Substitutions in a minibinder against a Thermoproteaceae nucleotidyl transferase domain protein

The target was a polymerase nucleotidyl transferase domain-containing protein from Thermoproteaceae.

Target sequence: MDVLKWREGLRRRAYELARLVASSVSGTVFLVGSYARGDFAEDSDIDVLVVGRFSEPPHKRLLDLRTPPGVEVIALTLEEAFKAVERCYPIARDVALGVVLRDDLGIAERLISTAARCVSRSQ

Starting binder sequence: GENERYLPSLTATFNLYSALLLDRAEDRGGTEADRAEAMRQIEGLRRVLVRKFEAHVRRVARRRQ

Predicted complex (target, then binder):
């Protein structure tokens, strides 16, 4: 009983922090990783996928984003995000969960439906 | 512990970006120059992720104080 309330509290705090991150960026934003999947531990980082208009290579994008402690941002361009879900990179399974925090680009539904085939053999 | 759980997350991030950088090199023609540039960017990525791991270690240590 108390364990379930404790875990729900962790999940709620993670979602709220991820929403704060989403409010500070422009683009389409998902919660991903263990908090999205539900297999988090107390010390798990909160993983946030930001799909946006980035001109720099991936490693430089990470230097430009301000993130709170305990949050990891994965910053992809639109082309990179669709490539990742089309090729069923591991993050595609998390995208398919559909935990959308923001959708400025209007692409969340397309990303989710494309990613869904990565968790289904019938596709 | 906590640091050990963070390494798989960083490894997944490293693998994702490395795959995307190599895919871009192939999209550009896959020359030795394209691949060498991708490898330089992957090394830059590695350095950034090492710094993130070190910051995580410091954060965990402060929490235990």
């Amino acid at each position: 009983m108390d364990v379930l309330k404790w875990r729900e509290g962790l999940r709620r705090r993670a979602y709220e922090l991820a929403r704060l991150v989403a409010s500070s960026v422009s683009g389409t934003v998902f919660l991903v990783g263990s908090y999205a999947r539900g297999d988090f531990a107390e010390d798990s980082d909160i993983d946030v996928l930001v799909v946006g208009r980035f001109s720099e290579p991936p490693h430089k994008r990470l230097l430009d984003l301000r993130t709170p402690p305990g949050v990891e941002v994965i910053a992809l361009t639109l082309e990179e995000a669709f490539k990742a879900v089309e090729r069923c990179y591991p993050i595609a399974r998390d995208v398919a969960l559909g935990v959308v925090l923001r959708d400025d680009l209007g692409i969340a539904e397309r990303l989710i439906s494309t990613a869904a085939r990565c968790v289904s053999r019938s596709q | 512990g906590e640091n050990e759980r963070y390494l798989p997350s960083l490894t997944a991030t490293f693998n994702l970006y490395s795959a995307l950088l190599l895919d871009r090199a192939e999209d550009r023609g896959g020359t030795e120059a394209d691949r060498a540039e991708a490898m330089r960017q992957i090394e830059g990525l590695r350095r950034v992720l090492v710094r993130k791991f070190e910051a995580h270690v410091r954060r965990v240590a402060r929490r235990r104080q």

All structures and binding outcomes described here were computed by a predictive model, and none was measured.

Step 1 was L20K in the binder's first helix, where the leucine lay against target E80, K83 and Y89. The substitution was predicted to be neutral, and the starting design remained the baseline. The binder adopted a different pose, however, with the lysine touching the target's own L20, so the result did not show that lysine suited the original site.

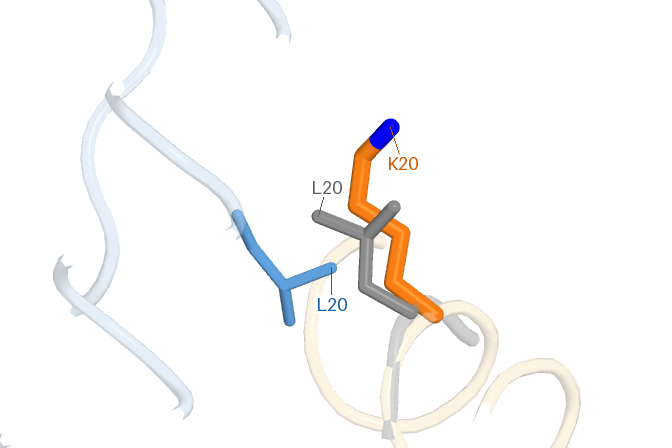
L20K with the old binder overlaid on the new pose, showing the old side chain in gray, the new one in orange and target L20 in blue. Dashes in these pictures mark polar contacts in a single prediction; the text follows the consensus of the predictions, so the two can differ.

Step 2, Q41D, changed a glutamine in the second helix that rested on target P57 and H59. Predicted affinity increased, and this design became the baseline. Aspartate kept both neighbors, while binder L20 gained contact with target L76 and binder D23 lost its packing against target K83. A short, negatively charged side chain may have been a better partner for the histidine.

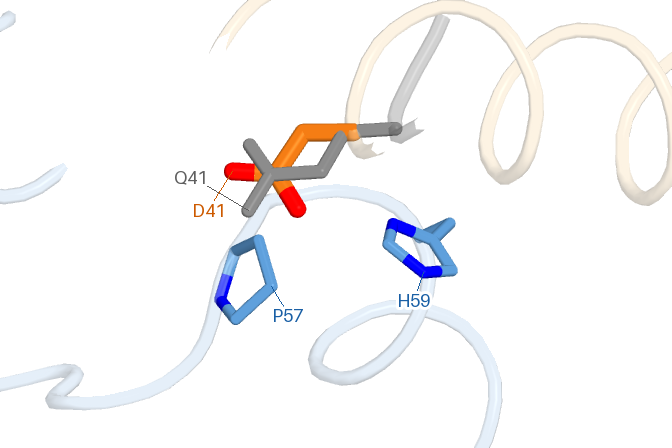
Q41D beside target P57 and H59.

Step 3 was L16V, at a first-helix leucine that nestled against target Y89 and I91. The variant was far less likely to bind, by the model, and was dropped. It could not be placed reliably on the target, leaving no contacts to interpret. Valine is shorter than leucine and less suited to helices, and either property could have mattered.

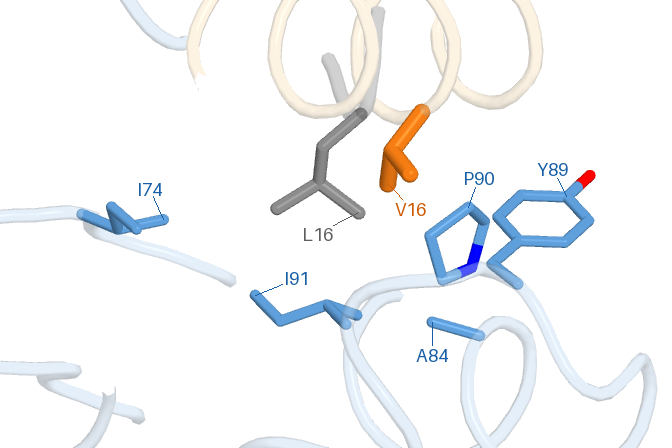
L16V with target I74, A84, Y89, P90 and I91.

Step 4 combined Y6K+R47P. The first-helix tyrosine touched target D45 and E72 and hydrogen bonded to the latter, while the second-helix arginine had no consistent target partner. The pair was computed to be favorable and was carried forward. Lysine formed salt bridges with both acids, proline made no steady contact, and binder D23 regained its packing against target K83. The charge pairing looked sensible and proline usually strains a helix, but this step could not assign the gain to either substitution.

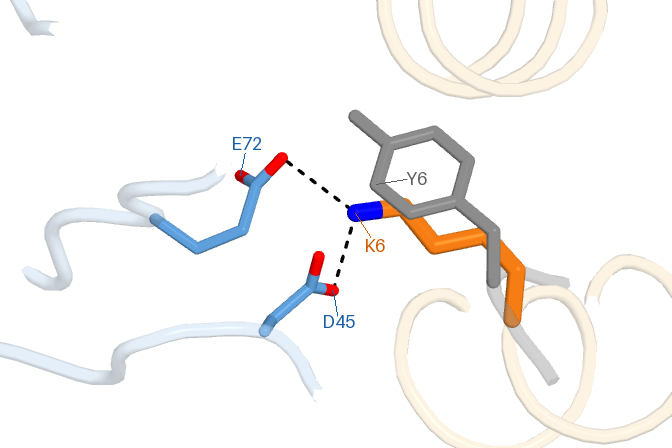
Y6K near target D45 and E72.

Step 5 was R5N+D23F, both in the first helix. Binder R5 formed a salt bridge with target D43, while binder D23 touched target K83, paired with R87 and hydrogen bonded to Y89. Predicted affinity decreased, so the baseline stood. Asparagine found no lasting partner, and phenylalanine lay against target R87 and Y89 without the polar bonds. Losing those interactions was a plausible cause, though the two positions were not separated.

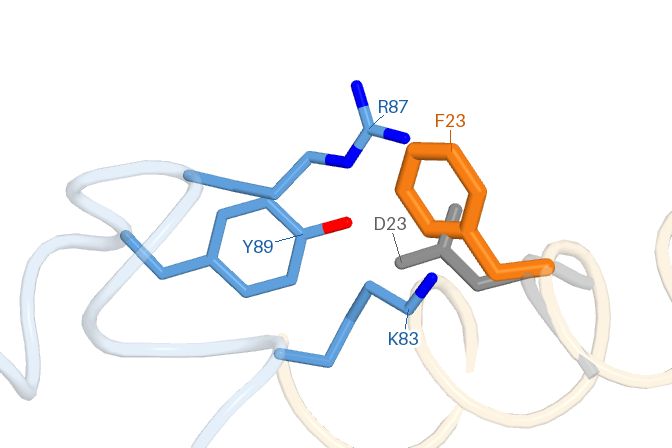
D23F with target K83, R87 and Y89.

Step 6, L16Y, replaced the leucine next to target Y89 and I91 with an aromatic residue. It was predicted to be strongly deleterious and was not kept. Tyrosine retained both contacts and also reached target L76 and A84, but binder A19 lost target Y89, and binder L20 lost target K83 and A84. The ring probably made room for itself at its neighbors' expense.

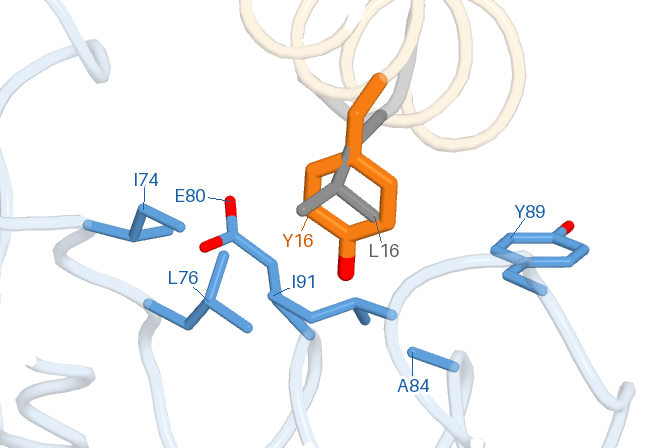
L16Y among target L76, A84, Y89 and I91.

Step 7 was P8A, at a first-helix position with no stable target contact. The substitution was expected to enhance affinity and joined Q41D and Y6K+R47P in the baseline. Alanine had no steady partner either, so contacts did not explain the gain. It may have stabilized the binding helix by restoring a backbone hydrogen bond that proline cannot donate.

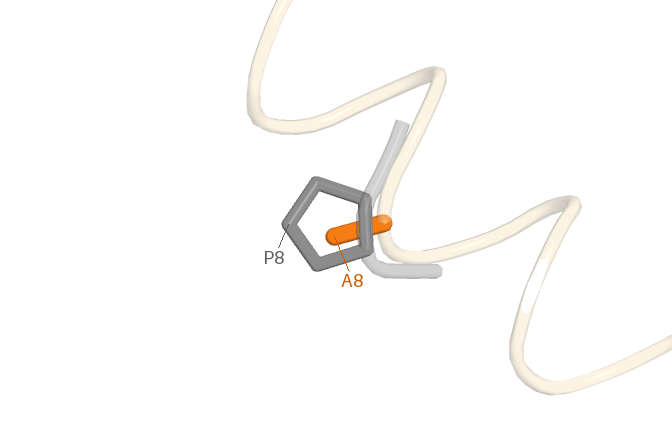
P8A, with no target residue near enough to draw.

In step 8, R5Y replaced the arginine paired with target D43. Predicted affinity was essentially unchanged, and the baseline kept arginine. Tyrosine did not engage the target consistently, so the salt bridge appeared dispensable. That made D23F the likelier source of the loss in step 5.

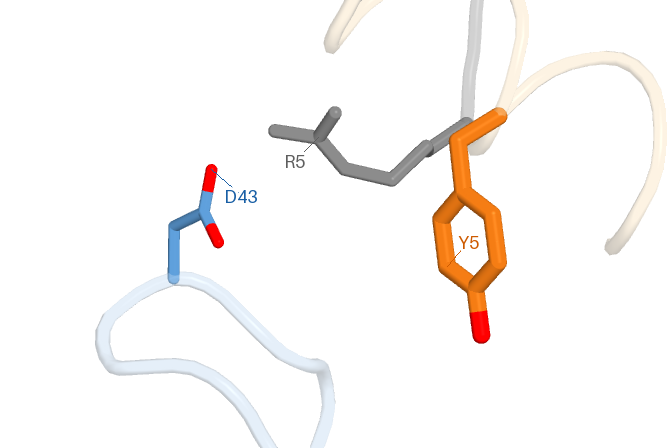
R5Y and target D43.

Step 9 joined Y17L+D23F. Binder Y17, in the first helix, contacted target P58, I74 and L76 and hydrogen bonded to the backbone of A75, while binder D23 engaged target K83, R87 and Y89. The combination was computed to be highly unfavorable and was discarded. Leucine reached only target P58, and phenylalanine touched target K83 and R87 with no polar bonds. The drop exceeded that in step 5, which also included D23F, suggesting that the tyrosine's reach and hydroxyl mattered, although Y17L was not tested alone.

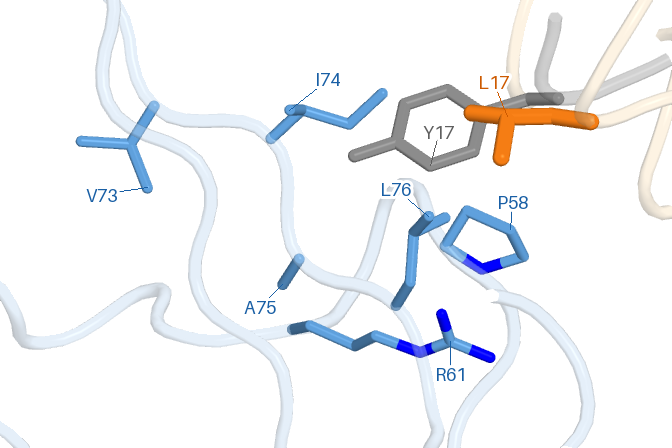
Y17L with target P58, I74, A75 and L76.

Step 10 was E2D+R5M, near the start of the first helix. Binder E2 sat close to the like-charged target D43, the salt bridge partner of binder R5. The pair was predicted to be neutral and was not adopted. Aspartate remained near the same negative charge, methionine made no regular contact, and binder L16 lost touch with target Y89. Again, pairing with target D43 seemed to count for little.

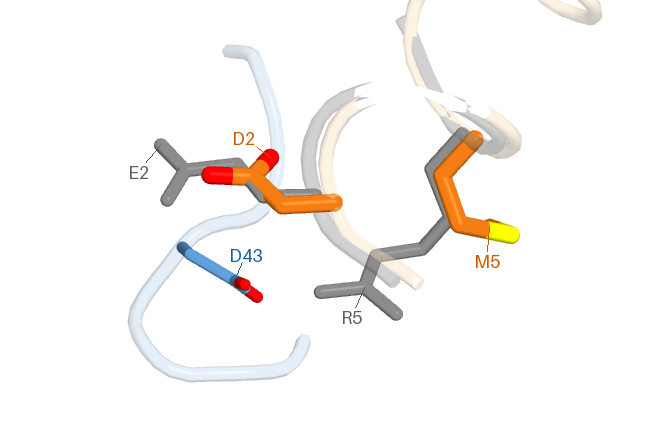
E2D+R5M near target D43.

Step 11 tried L16F at the leucine touching target Y89 and I91. Predicted affinity fell sharply, and leucine stayed. Phenylalanine added target L76 and A84, but binder L20 lost target A84, and binder D23 no longer packed against target K83 and R87. Since phenylalanine has no hydroxyl, bulk was the likely problem shared with tyrosine.

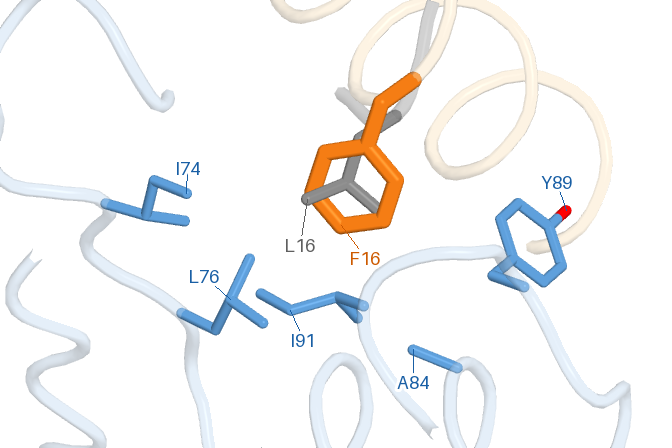
L16F among target L76, A84, Y89 and I91.

Step 12, D41Q, restored the original glutamine where aspartate now touched only target P57. The reversal was expected to reduce affinity, so aspartate was retained. Glutamine also touched P57, and binder V48 gained target L62 and L63, but binder L16 and Y17 lost target Y89 and I74, respectively. This agreed with step 2 and hinted that position 41 influenced how the first helix was seated.

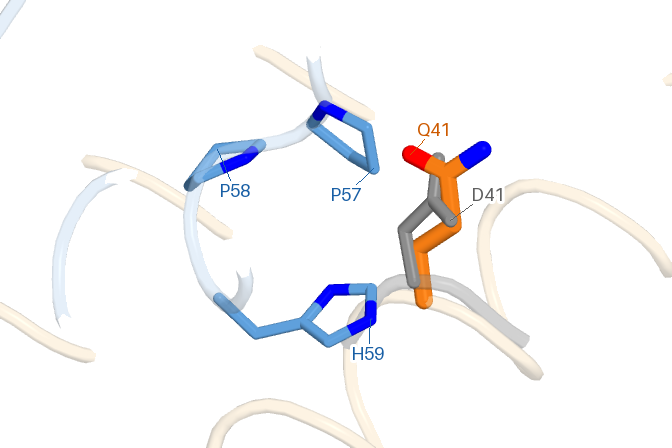
D41Q beside target P57, P58 and H59.

Step 13 was L21Y, at a first-helix leucine resting on target P58. By the model, this variant was much less likely to bind, and it was set aside. Tyrosine contacted target P57 and P58 and hydrogen bonded to H59. Meanwhile, binder Y17 lost its bond to target A75 and its contact with L76, and binder L16 lost target Y89. The larger side chain apparently displaced more valuable interactions than it added.

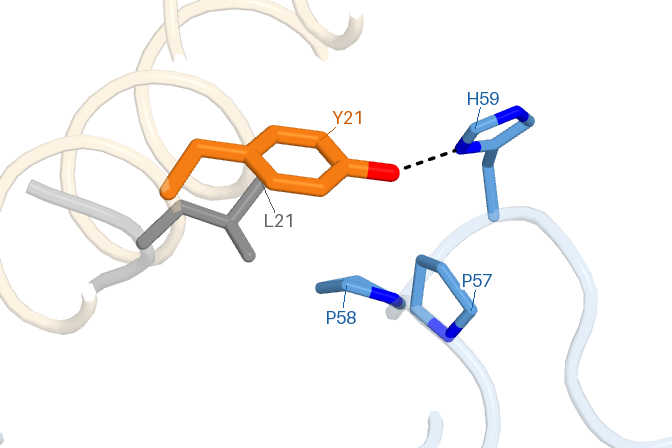
L21Y with target P57, P58 and H59.

Step 14 paired S9T+D41I. The first-helix serine had no regular target contact, and the aspartate lay against target P57. Together the substitutions were predicted to be deleterious, and neither was kept. Threonine grazed target D47, and isoleucine touched target P57 and H59. Binder Y17 and D23 lost packing against target I74 and R87, respectively, although binder R24 moved away from the like-charged target R61. A cost for removing aspartate would fit step 12, but threonine could also have contributed.

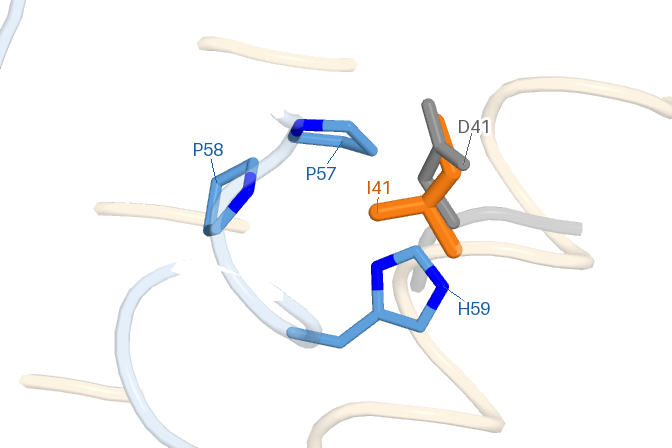
D41I beside target P57, P58 and H59.

Step 15, K6Y, reversed the substitution that had formed salt bridges with target D45 and E72. Predicted affinity stayed about level, and lysine remained in the baseline. Tyrosine again touched both acids and hydrogen bonded to E72. Either residue seemed to serve here, which cautioned against crediting lysine alone for step 4.

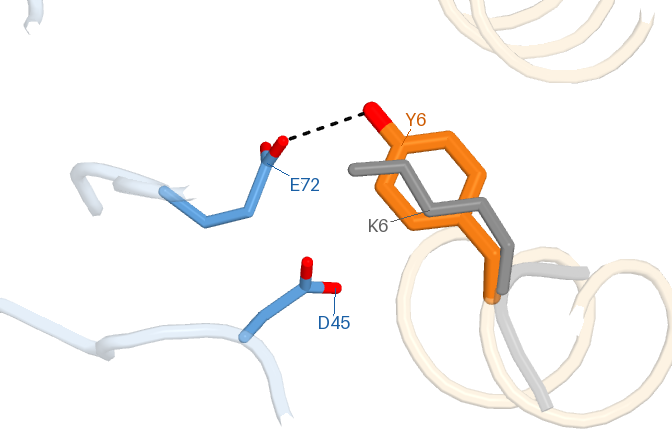
K6Y near target D45 and E72.

Step 16 was L45S, at a second-helix leucine lying against target H59. It was computed to be neutral, leaving the baseline as it was. Serine only brushed target P58 and H59, so the leucine's hydrophobic contact probably contributed little.

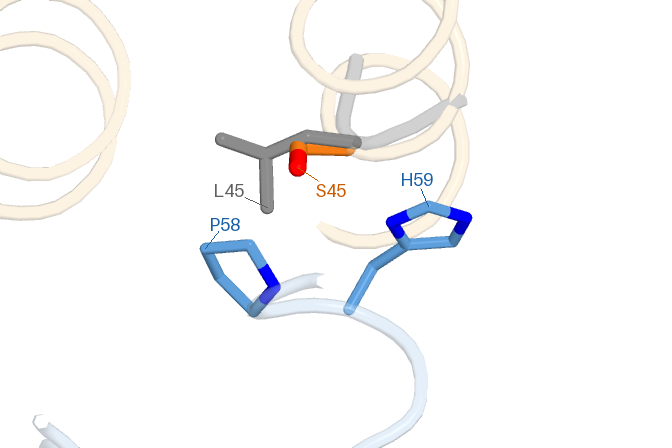
L45S with target P58 and H59.

Step 17 repeated L16Y, now on the baseline containing P8A, where leucine still met target Y89 and I91. Predicted affinity again decreased greatly, and the variant was rejected. This time tyrosine touched target P90 and I91 and hydrogen bonded to D94, while binder L20 and D23 lost packing against target A84 and R87, respectively. The ring appeared to disturb its neighbors in this arrangement too.

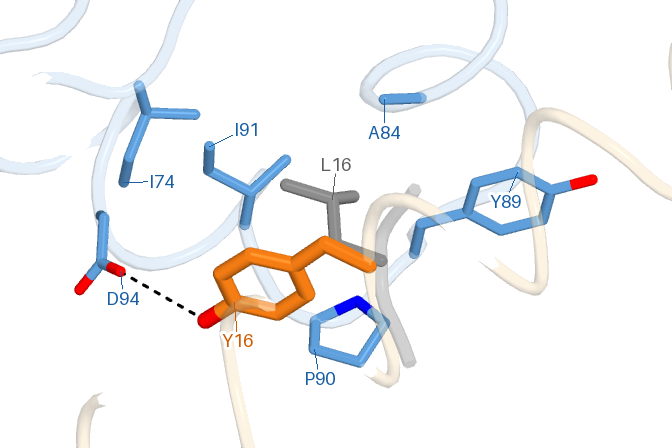
L16Y with target Y89, P90, I91 and D94.

Step 18, L16I, exchanged the same leucine beside target Y89 and I91 for its isomer. It was computed to be very unfavorable and was not retained. Isoleucine held only target I91, and binder L20 and D23 lost the same packing as in step 17. With size unchanged, the likely cause was branching next to the backbone, a feature shared with valine.

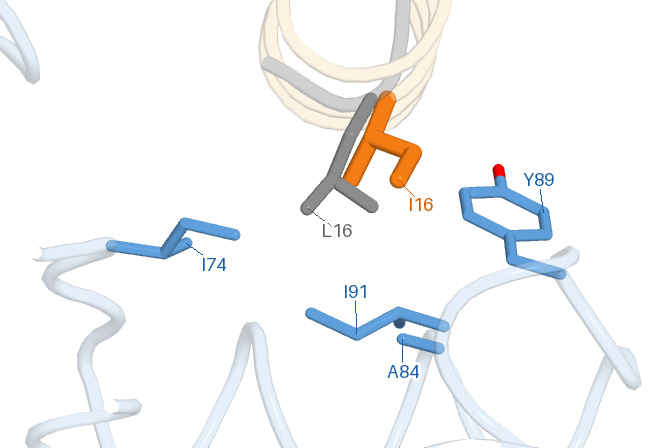
L16I with target I74, A84, Y89 and I91.

The best design overall was the baseline from step 7, carrying Y6K+P8A+Q41D+R47P. Its interface was modelled with confidence, and it was predicted to be far more likely to bind than the starting design.

Final binder sequence: GENERKLASLTATFNLYSALLLDRAEDRGGTEADRAEAMRDIEGLRPVLVRKFEAHVRRVARRRQ

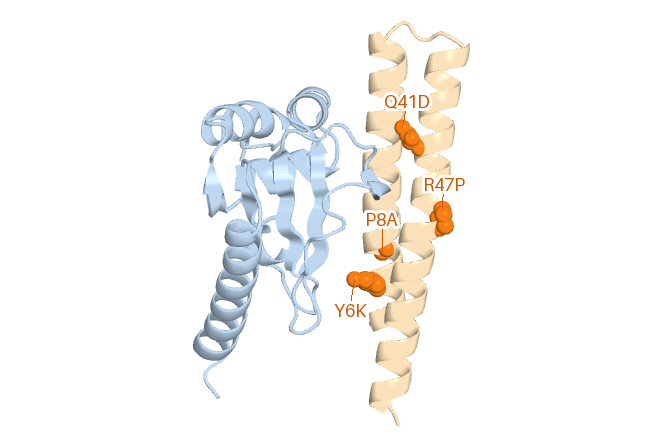
The final complex, with the target in pale blue, the binder in pale orange and the side chains that differ from the start as orange spheres.

For this target, the predictions favored an interface carried by the middle of the binder's first helix. The clearest preference was leucine at 16 against target Y89 and I91, where valine, isoleucine and both aromatics tried were all strongly disfavored. Leucine was also preferred to tyrosine at 21, against target P58. Paired substitutions suggested keeping tyrosine at 17 to reach the backbone of target A75, and aspartate at 23 to bond with target R87 and Y89. Binder L20 lost its contact with target A84 in many poorer variants, though its only substitution was neutral and changed the pose.

Around that core, the predictions favored aspartate at binder position 41, near target P57, and alanine over proline at 8, while positions 2, 5, 6 and 45 tolerated alternatives. The main things they argued against were removing the central polar bonds, branching near the backbone at 16, and adding rings at 16 or 21 that gained contacts of their own while unseating their neighbors.